User: The target is the transcriptional regulator DauR-like HTH domain-containing protein: MTAPADHPLVSAVKPLVDAMGAELVGPELAEPDDVVLAWEGEDVIAVRLPQLSDSLDHILAALERRHGMPLAGLDRKAKQSVVRSLEARGAFAVRHGVETVAGALGVSRFTVYNYLNREHAAKGE

The starting binder is a nanobody, numbered sequentially along its chain: QVQLVETGGGLVQPGGSLKLSCAASGSSLRNYLVGWYRQAPGKQRELVATMFLVVSIISEDSVKGRFTISRDNAKNTVYLQMNSLKPEDTAVYYCNAELDEDGNYNYWGQGTQVTVSS

The predicted pose of the binder on its target:
Amino acid sequence: MTAPADHPLVSAVKPLVDAMGAELVGPELAEPDDVVLAWEGEDVIAVRLPQLSDSLDHILAALERRHGMPLAGLDRKAKQSVVRSLEARGAFAVRHGVETVAGALGVSRFTVYNYLNREHAAKGE
Amino acid sequence: QVQLVETGGGLVQPGGSLKLSCAASGSSLRNYLVGWYRQAPGKQRELVATMFLVVSIISEDSVKGRFTISRDNAKNTVYLQMNSLKPEDTAVYYCNAELDEDGNYNYWGQGTQVTVSS
């Protein structure tokens, strides 16, 4: 059994994997939806992506990292853009999705619905 | 101030359809966050669907693709179209209307029973 933590590829990708809420798994444990990473033609490690339906918090954490600050500290236009991005990724089809997003943005549920309505009006809906 | 009256419940066989109506009086629901909740025996009341202005959300995975919320502002009425009904959809269905985050205007109907049984 290879010692995955010692391989240069594992060390290089681990910060990214941790930042996105993914999981490293041994290549022999990889499932069809996992991303297998190879080095010089040999499988080294697999990346198991987070389940979007189960972990809205990982999506929100990734957005905070992209913006370089807590989502609650964003200005109104940036918050509206975050809501647009989240809707496109299916965040509001998850149980309690609106409440969870409202909490992360530091706004009310009604504000989230208003942002969603503004996005639909902008697209002609 | 606002009274909500649900209708359209009843007994239906698995695979059937029902359309629930929630007629409002006392004030227009146009700017309300409206929703349908359900409560099965021995369970907590759970959110099924919401609608604010033109945006609607199905909040329960087990009913996604089968239930649709809509409204007719001219009739001051909110609807829940329920298709492909299953025994687990058996519950009392409640209409809710909530105006703004202040919480002073939060209204509930008395509920309508939906029973899905062969």

Advisor: All the structures and binding changes discussed here come from computation, not measurement.

User: Suppose someone swaps in V55Y on the binder. Is that an upgrade for binding?

Advisor: No, it is predicted to be more of a wash. Val55, in CDR2, rests against the target's Leu116, Asn117 and His120. Tyrosine keeps those partners, reaches target Glu87 with a hydrogen bond and shows a backbone bond to Asn117. There is room for the ring, but the extra contacts bring no clear gain, so the starting design remains the running best.

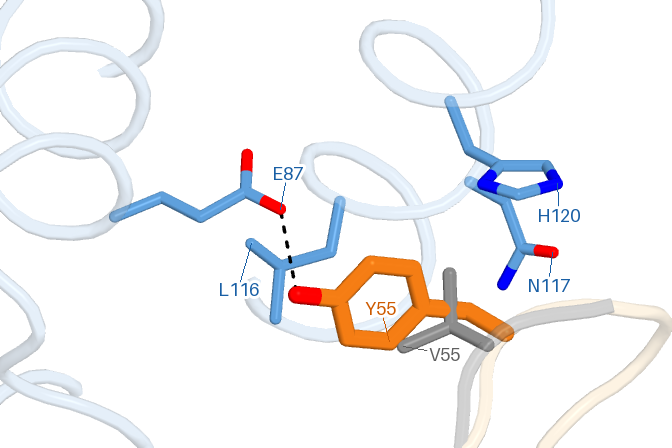
V55Y with target Glu87, Leu116, Asn117 and His120, showing the old side chain in gray, the new one in orange and target residues in blue. Here and below, any dashes link polar atoms that lie close in one sampled model; some don't hold up in repeat predictions, and the text doesn't count them.

User: Relative to the running best, is the I57L variant a tighter or a looser binder?

Advisor: Tighter, by prediction. Both side chains at this CDR2 position lie against the target's Phe92 and Tyr113, so the contacts alone don't explain the gain. Leucine is the same size but branches farther from the backbone, which may fit these aromatic rings better. I57L is carried forward.

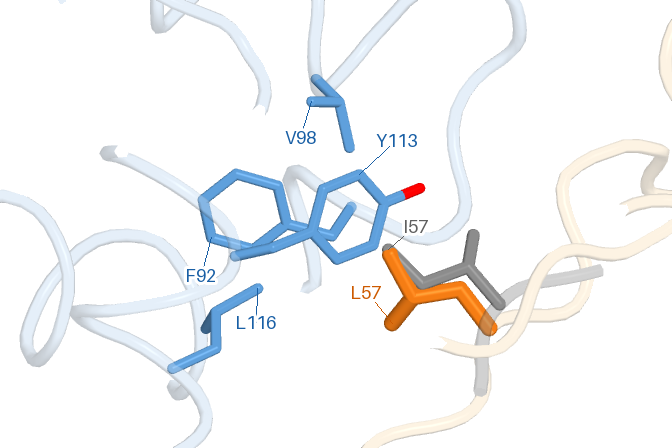
I57L with target Phe92, Val98, Tyr113 and Leu116.

User: If we introduce L53G, should we expect the binder to improve?

Advisor: No, expect no meaningful change. Leu53 in CDR2 leans on target Asn117, which glycine only grazes, and the binder's Val55 loses a backbone hydrogen bond to that same residue. The leucine side chain apparently contributes little, though the running best keeps it.

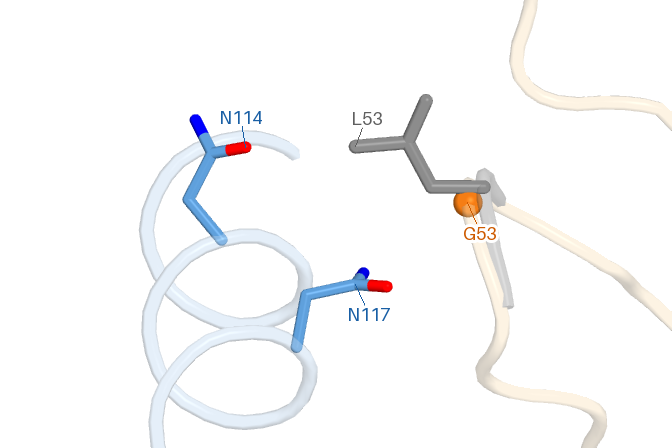
L53G with target Asn114 and Asn117.

User: Tell me if S28T compromises binding.

Advisor: No, predicted binding is intact. Neither serine nor threonine at this CDR1 position makes lasting contact with the target, so the added methyl group has nothing there to engage. Ser28 stays.

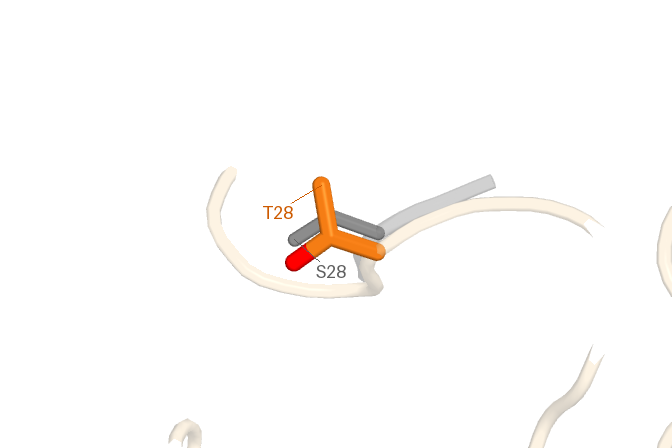
S28T, with no target residue near enough to draw.

User: Does E101Y reduce the binder's affinity for the target?

Advisor: No, it leaves the computed affinity about as it is. Glu101 in CDR3 touches the target's Ser108 and Phe110. Tyrosine finds no stable partner, but the binder's neighboring Asp100 comes into contact with Phe110, perhaps making up the loss. The mutation is not kept.

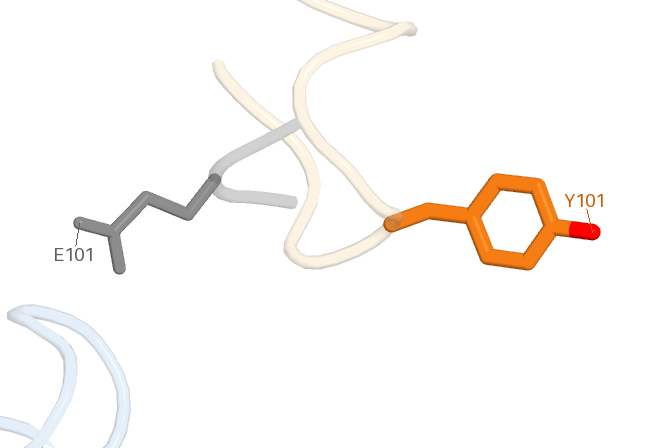
E101Y, with the old binder overlaid on the new pose and no target residue near enough to draw.

User: Describe the change in predicted affinity resulting from T50D.

Advisor: Predicted affinity falls. Thr50 in CDR2 sits against target Tyr113 and hydrogen-bonds to it. Aspartate does both too, and the binder's Val55 even gains contact with Tyr113, so lost contacts are not the explanation. One possibility is the cost of pulling a charged carboxylate away from water, which threonine's neutral hydroxyl largely avoids. Thr50 stays.

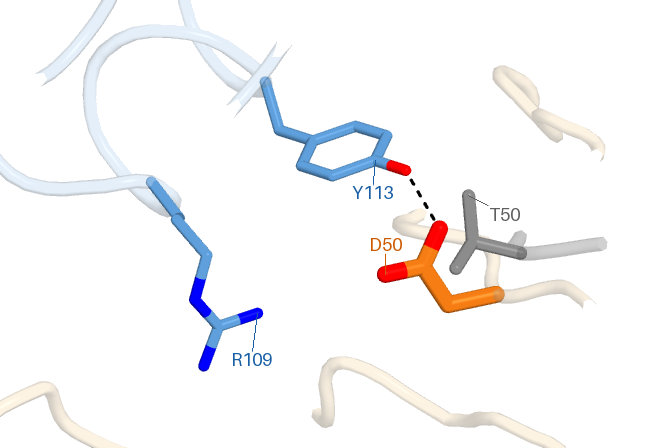
T50D with target Arg109 and Tyr113.

User: Suppose we swap in F52S. Would that be an upgrade?

Advisor: No, it is a large predicted downgrade. Phe52 in CDR2 sets its ring against the target's Phe110 and Tyr113, while its backbone hydrogen-bonds to Asn117. With serine, no reliable bound arrangement emerges, so the new contacts are unknown. A small polar side chain probably leaves that aromatic surface uncovered. The mutation is dropped.

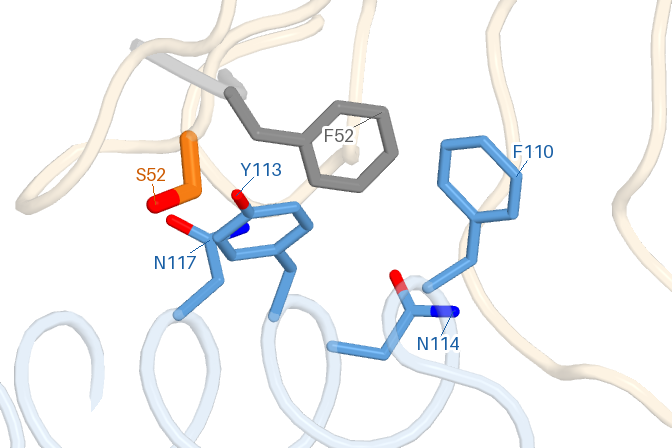
F52S with target Phe110, Tyr113, Asn114 and Asn117.

User: Is the V55Q variant tighter or looser than the running best?

Advisor: Much looser, according to the prediction, and its placement on the target is uncertain. Valine and tyrosine both offer a nonpolar surface to the target's Leu116, Asn117 and His120. Glutamine is flexible and polar at its tip, so the likely problem is character more than size. Val55 stays.

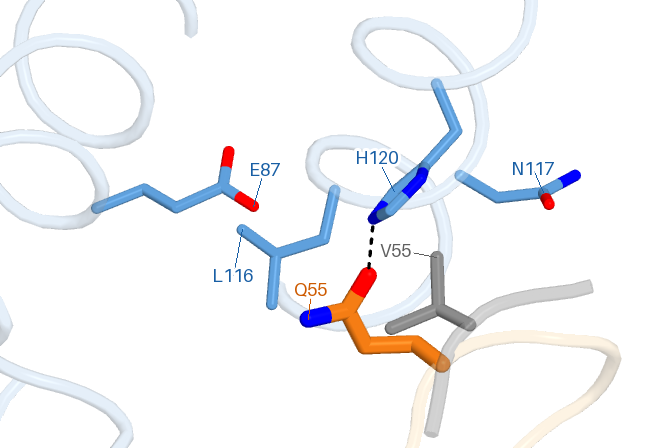
V55Q with target Glu87, Leu116, Asn117 and His120.

User: If we introduce F52V, should we expect improvement?

Advisor: No, expect a steep decline, with no dependable model of the complex. Valine is hydrophobic, unlike serine, but is probably too short to replace the ring against target Phe110 and Tyr113. Being nonpolar does not seem to be enough here, and Phe52 is retained.

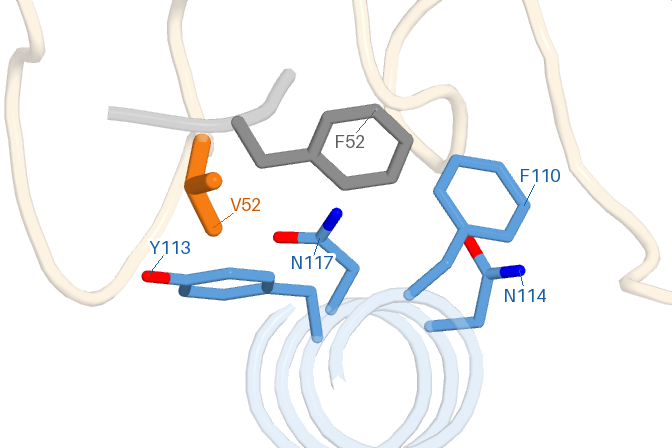
F52V with target Phe110, Tyr113, Asn114 and Asn117.

User: Tell me whether L33F compromises binding.

Advisor: Yes, predicted binding is badly compromised. Leu33 in CDR1 nestles against the target's Phe110 and Tyr113, the same rings that the binder's Phe52 touches. The variant cannot be placed with confidence, but a larger, rigid side chain may simply crowd this cluster. Leu33 stays.

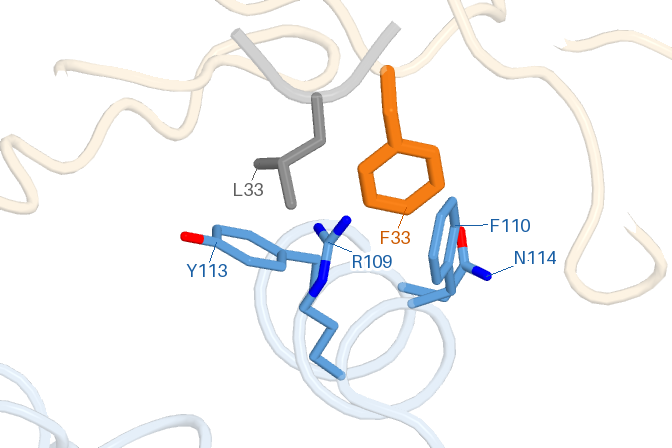
L33F with target Arg109, Phe110, Tyr113 and Asn114.

User: Does F52G reduce affinity?

Advisor: Yes, it sharply reduces predicted affinity and leaves the binding arrangement unresolved. Glycine removes the side chain that meets target Phe110 and Tyr113, and may also loosen the backbone that bonds to Asn117. Together with serine and valine, it suggests that this position needs the ring's bulk. The running best is unchanged.

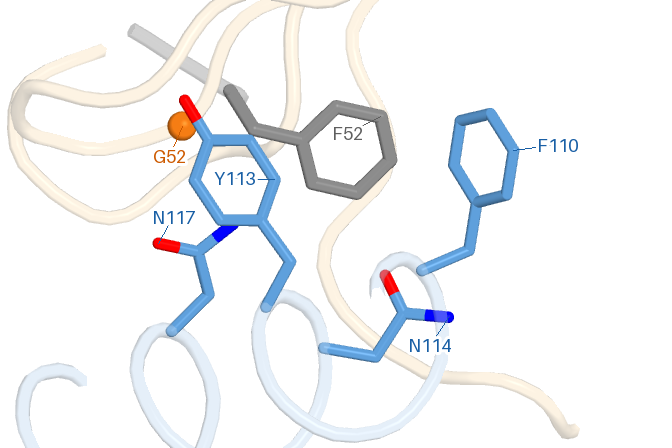
F52G with target Phe110, Tyr113, Asn114 and Asn117.

User: What change in predicted affinity results from S59H?

Advisor: Predicted affinity rises. Ser59 in CDR2 only brushes the target's Phe92, Ala93, Val94 and Arg95. The longer histidine forms a hydrogen bond to target Tyr113, plausibly trading glancing contacts for a specific one. S59H joins I57L in the running best.

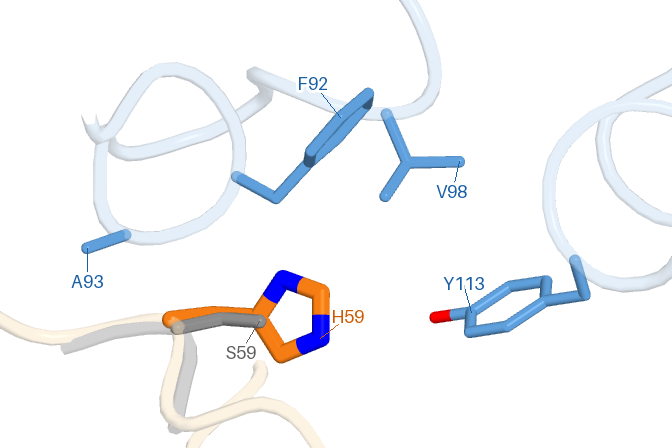
S59H with target Phe92, Ala93, Val98 and Tyr113.

User: Suppose L57A is swapped in. Is that an upgrade for binding?

Advisor: No, it is predicted to be a major downgrade, and no trustworthy pose is found. Alanine's methyl group probably cannot fill the space that leucine occupies against target Phe92 and Tyr113. Across isoleucine, leucine and alanine, nonpolar volume appears essential, with shape refining the fit. Leu57 stays.

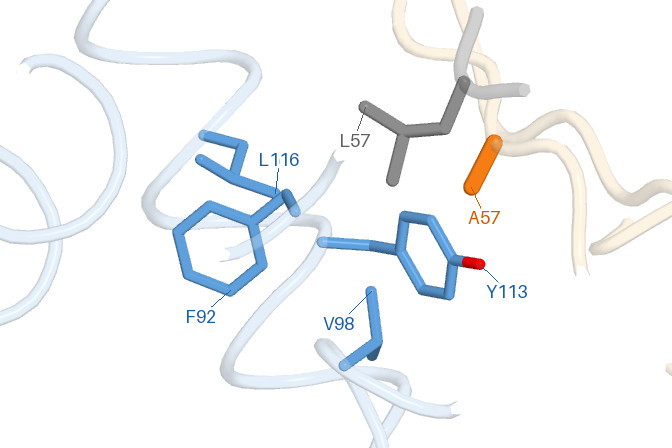
L57A with target Phe92, Val98, Tyr113 and Leu116.

User: Compared with the running best, does the V54I variant bind more tightly or more loosely?

Advisor: More tightly, in the prediction. Val54 in CDR2 engages the target through a backbone hydrogen bond to Asn117. Isoleucine preserves it and, being one carbon larger, also reaches His120 and Ala121 farther along the target helix. Elsewhere, the binder's framework Glu46 gains a salt bridge to target Arg95, so the benefit may not be entirely local. V54I is carried forward.

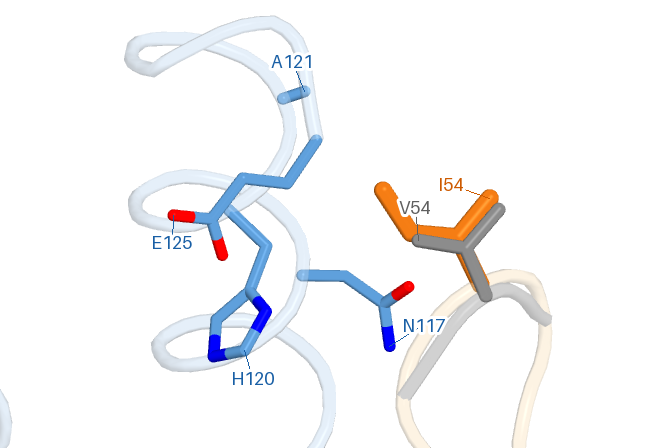
V54I with target Asn117, His120, Ala121 and Glu125.

User: If we introduce L33K, should we expect the binder to improve?

Advisor: No, expect a severe decline, with no convincing bound structure. Lysine would bring a positive charge to leucine's nonpolar spot against target Phe110 and Tyr113, near the like-charged Arg109. Since phenylalanine also fares poorly, the position seems sensitive to both shape and charge. Leu33 is kept.

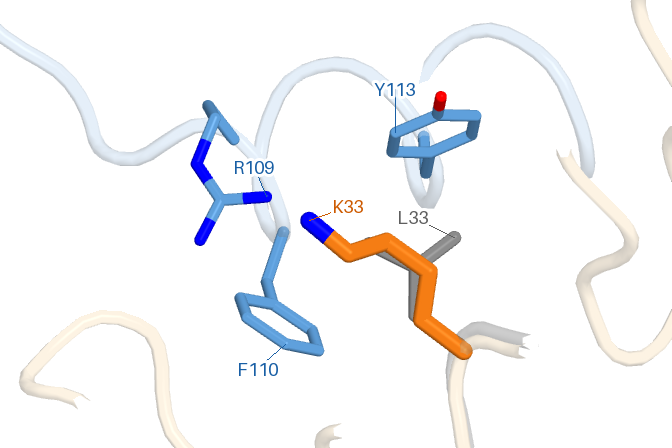
L33K, overlaid on the earlier design's pose, with target Arg109, Phe110 and Tyr113.

User: Which design is best overall?

Advisor: The one combining I57L, S59H and V54I. It is predicted to bind far better than the start, with a confidently modelled interface, although the His59 hydrogen bond is not among its final contacts.

Its sequence is: QVQLVETGGGLVQPGGSLKLSCAASGSSLRNYLVGWYRQAPGKQRELVATMFLIVSLIHEDSVKGRFTISRDNAKNTVYLQMNSLKPEDTAVYYCNAELDEDGNYNYWGQGTQVTVSS

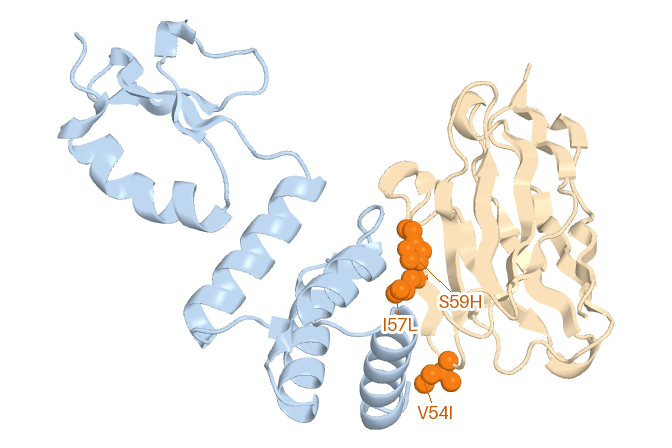
The final complex, with the target pale blue, the binder pale orange and side chains that differ from the start as orange spheres.

User: What does this target want from a binder?

Advisor: The predictions favor well-fitted nonpolar side chains against the target's helical surface, supplied mostly by CDR2. The binder's Leu33 and Phe52 cover target Phe110 and Tyr113, while Leu57 meets Phe92 and Tyr113. Farther along, isoleucine at binder position 54 reaches His120 and Ala121, and valine or tyrosine at 55 covers Leu116. Backbone hydrogen bonds from binder positions 52, 54 and 55 hold target Asn117.

Near target Tyr113, the predictions favor neutral threonine at binder position 50 and histidine at 59. The modelled charge pairs are binder Glu46 and Glu60 with target Arg95, and binder Glu98 and Glu101 with Arg109. Of these glutamates, only Glu101 is varied, and it appears replaceable, as do the binder's Ser28 and Leu53.

The predictions argue against shrinking binder positions 52 or 57, putting phenylalanine or lysine at 33, and introducing aspartate at 50 or glutamine at 55.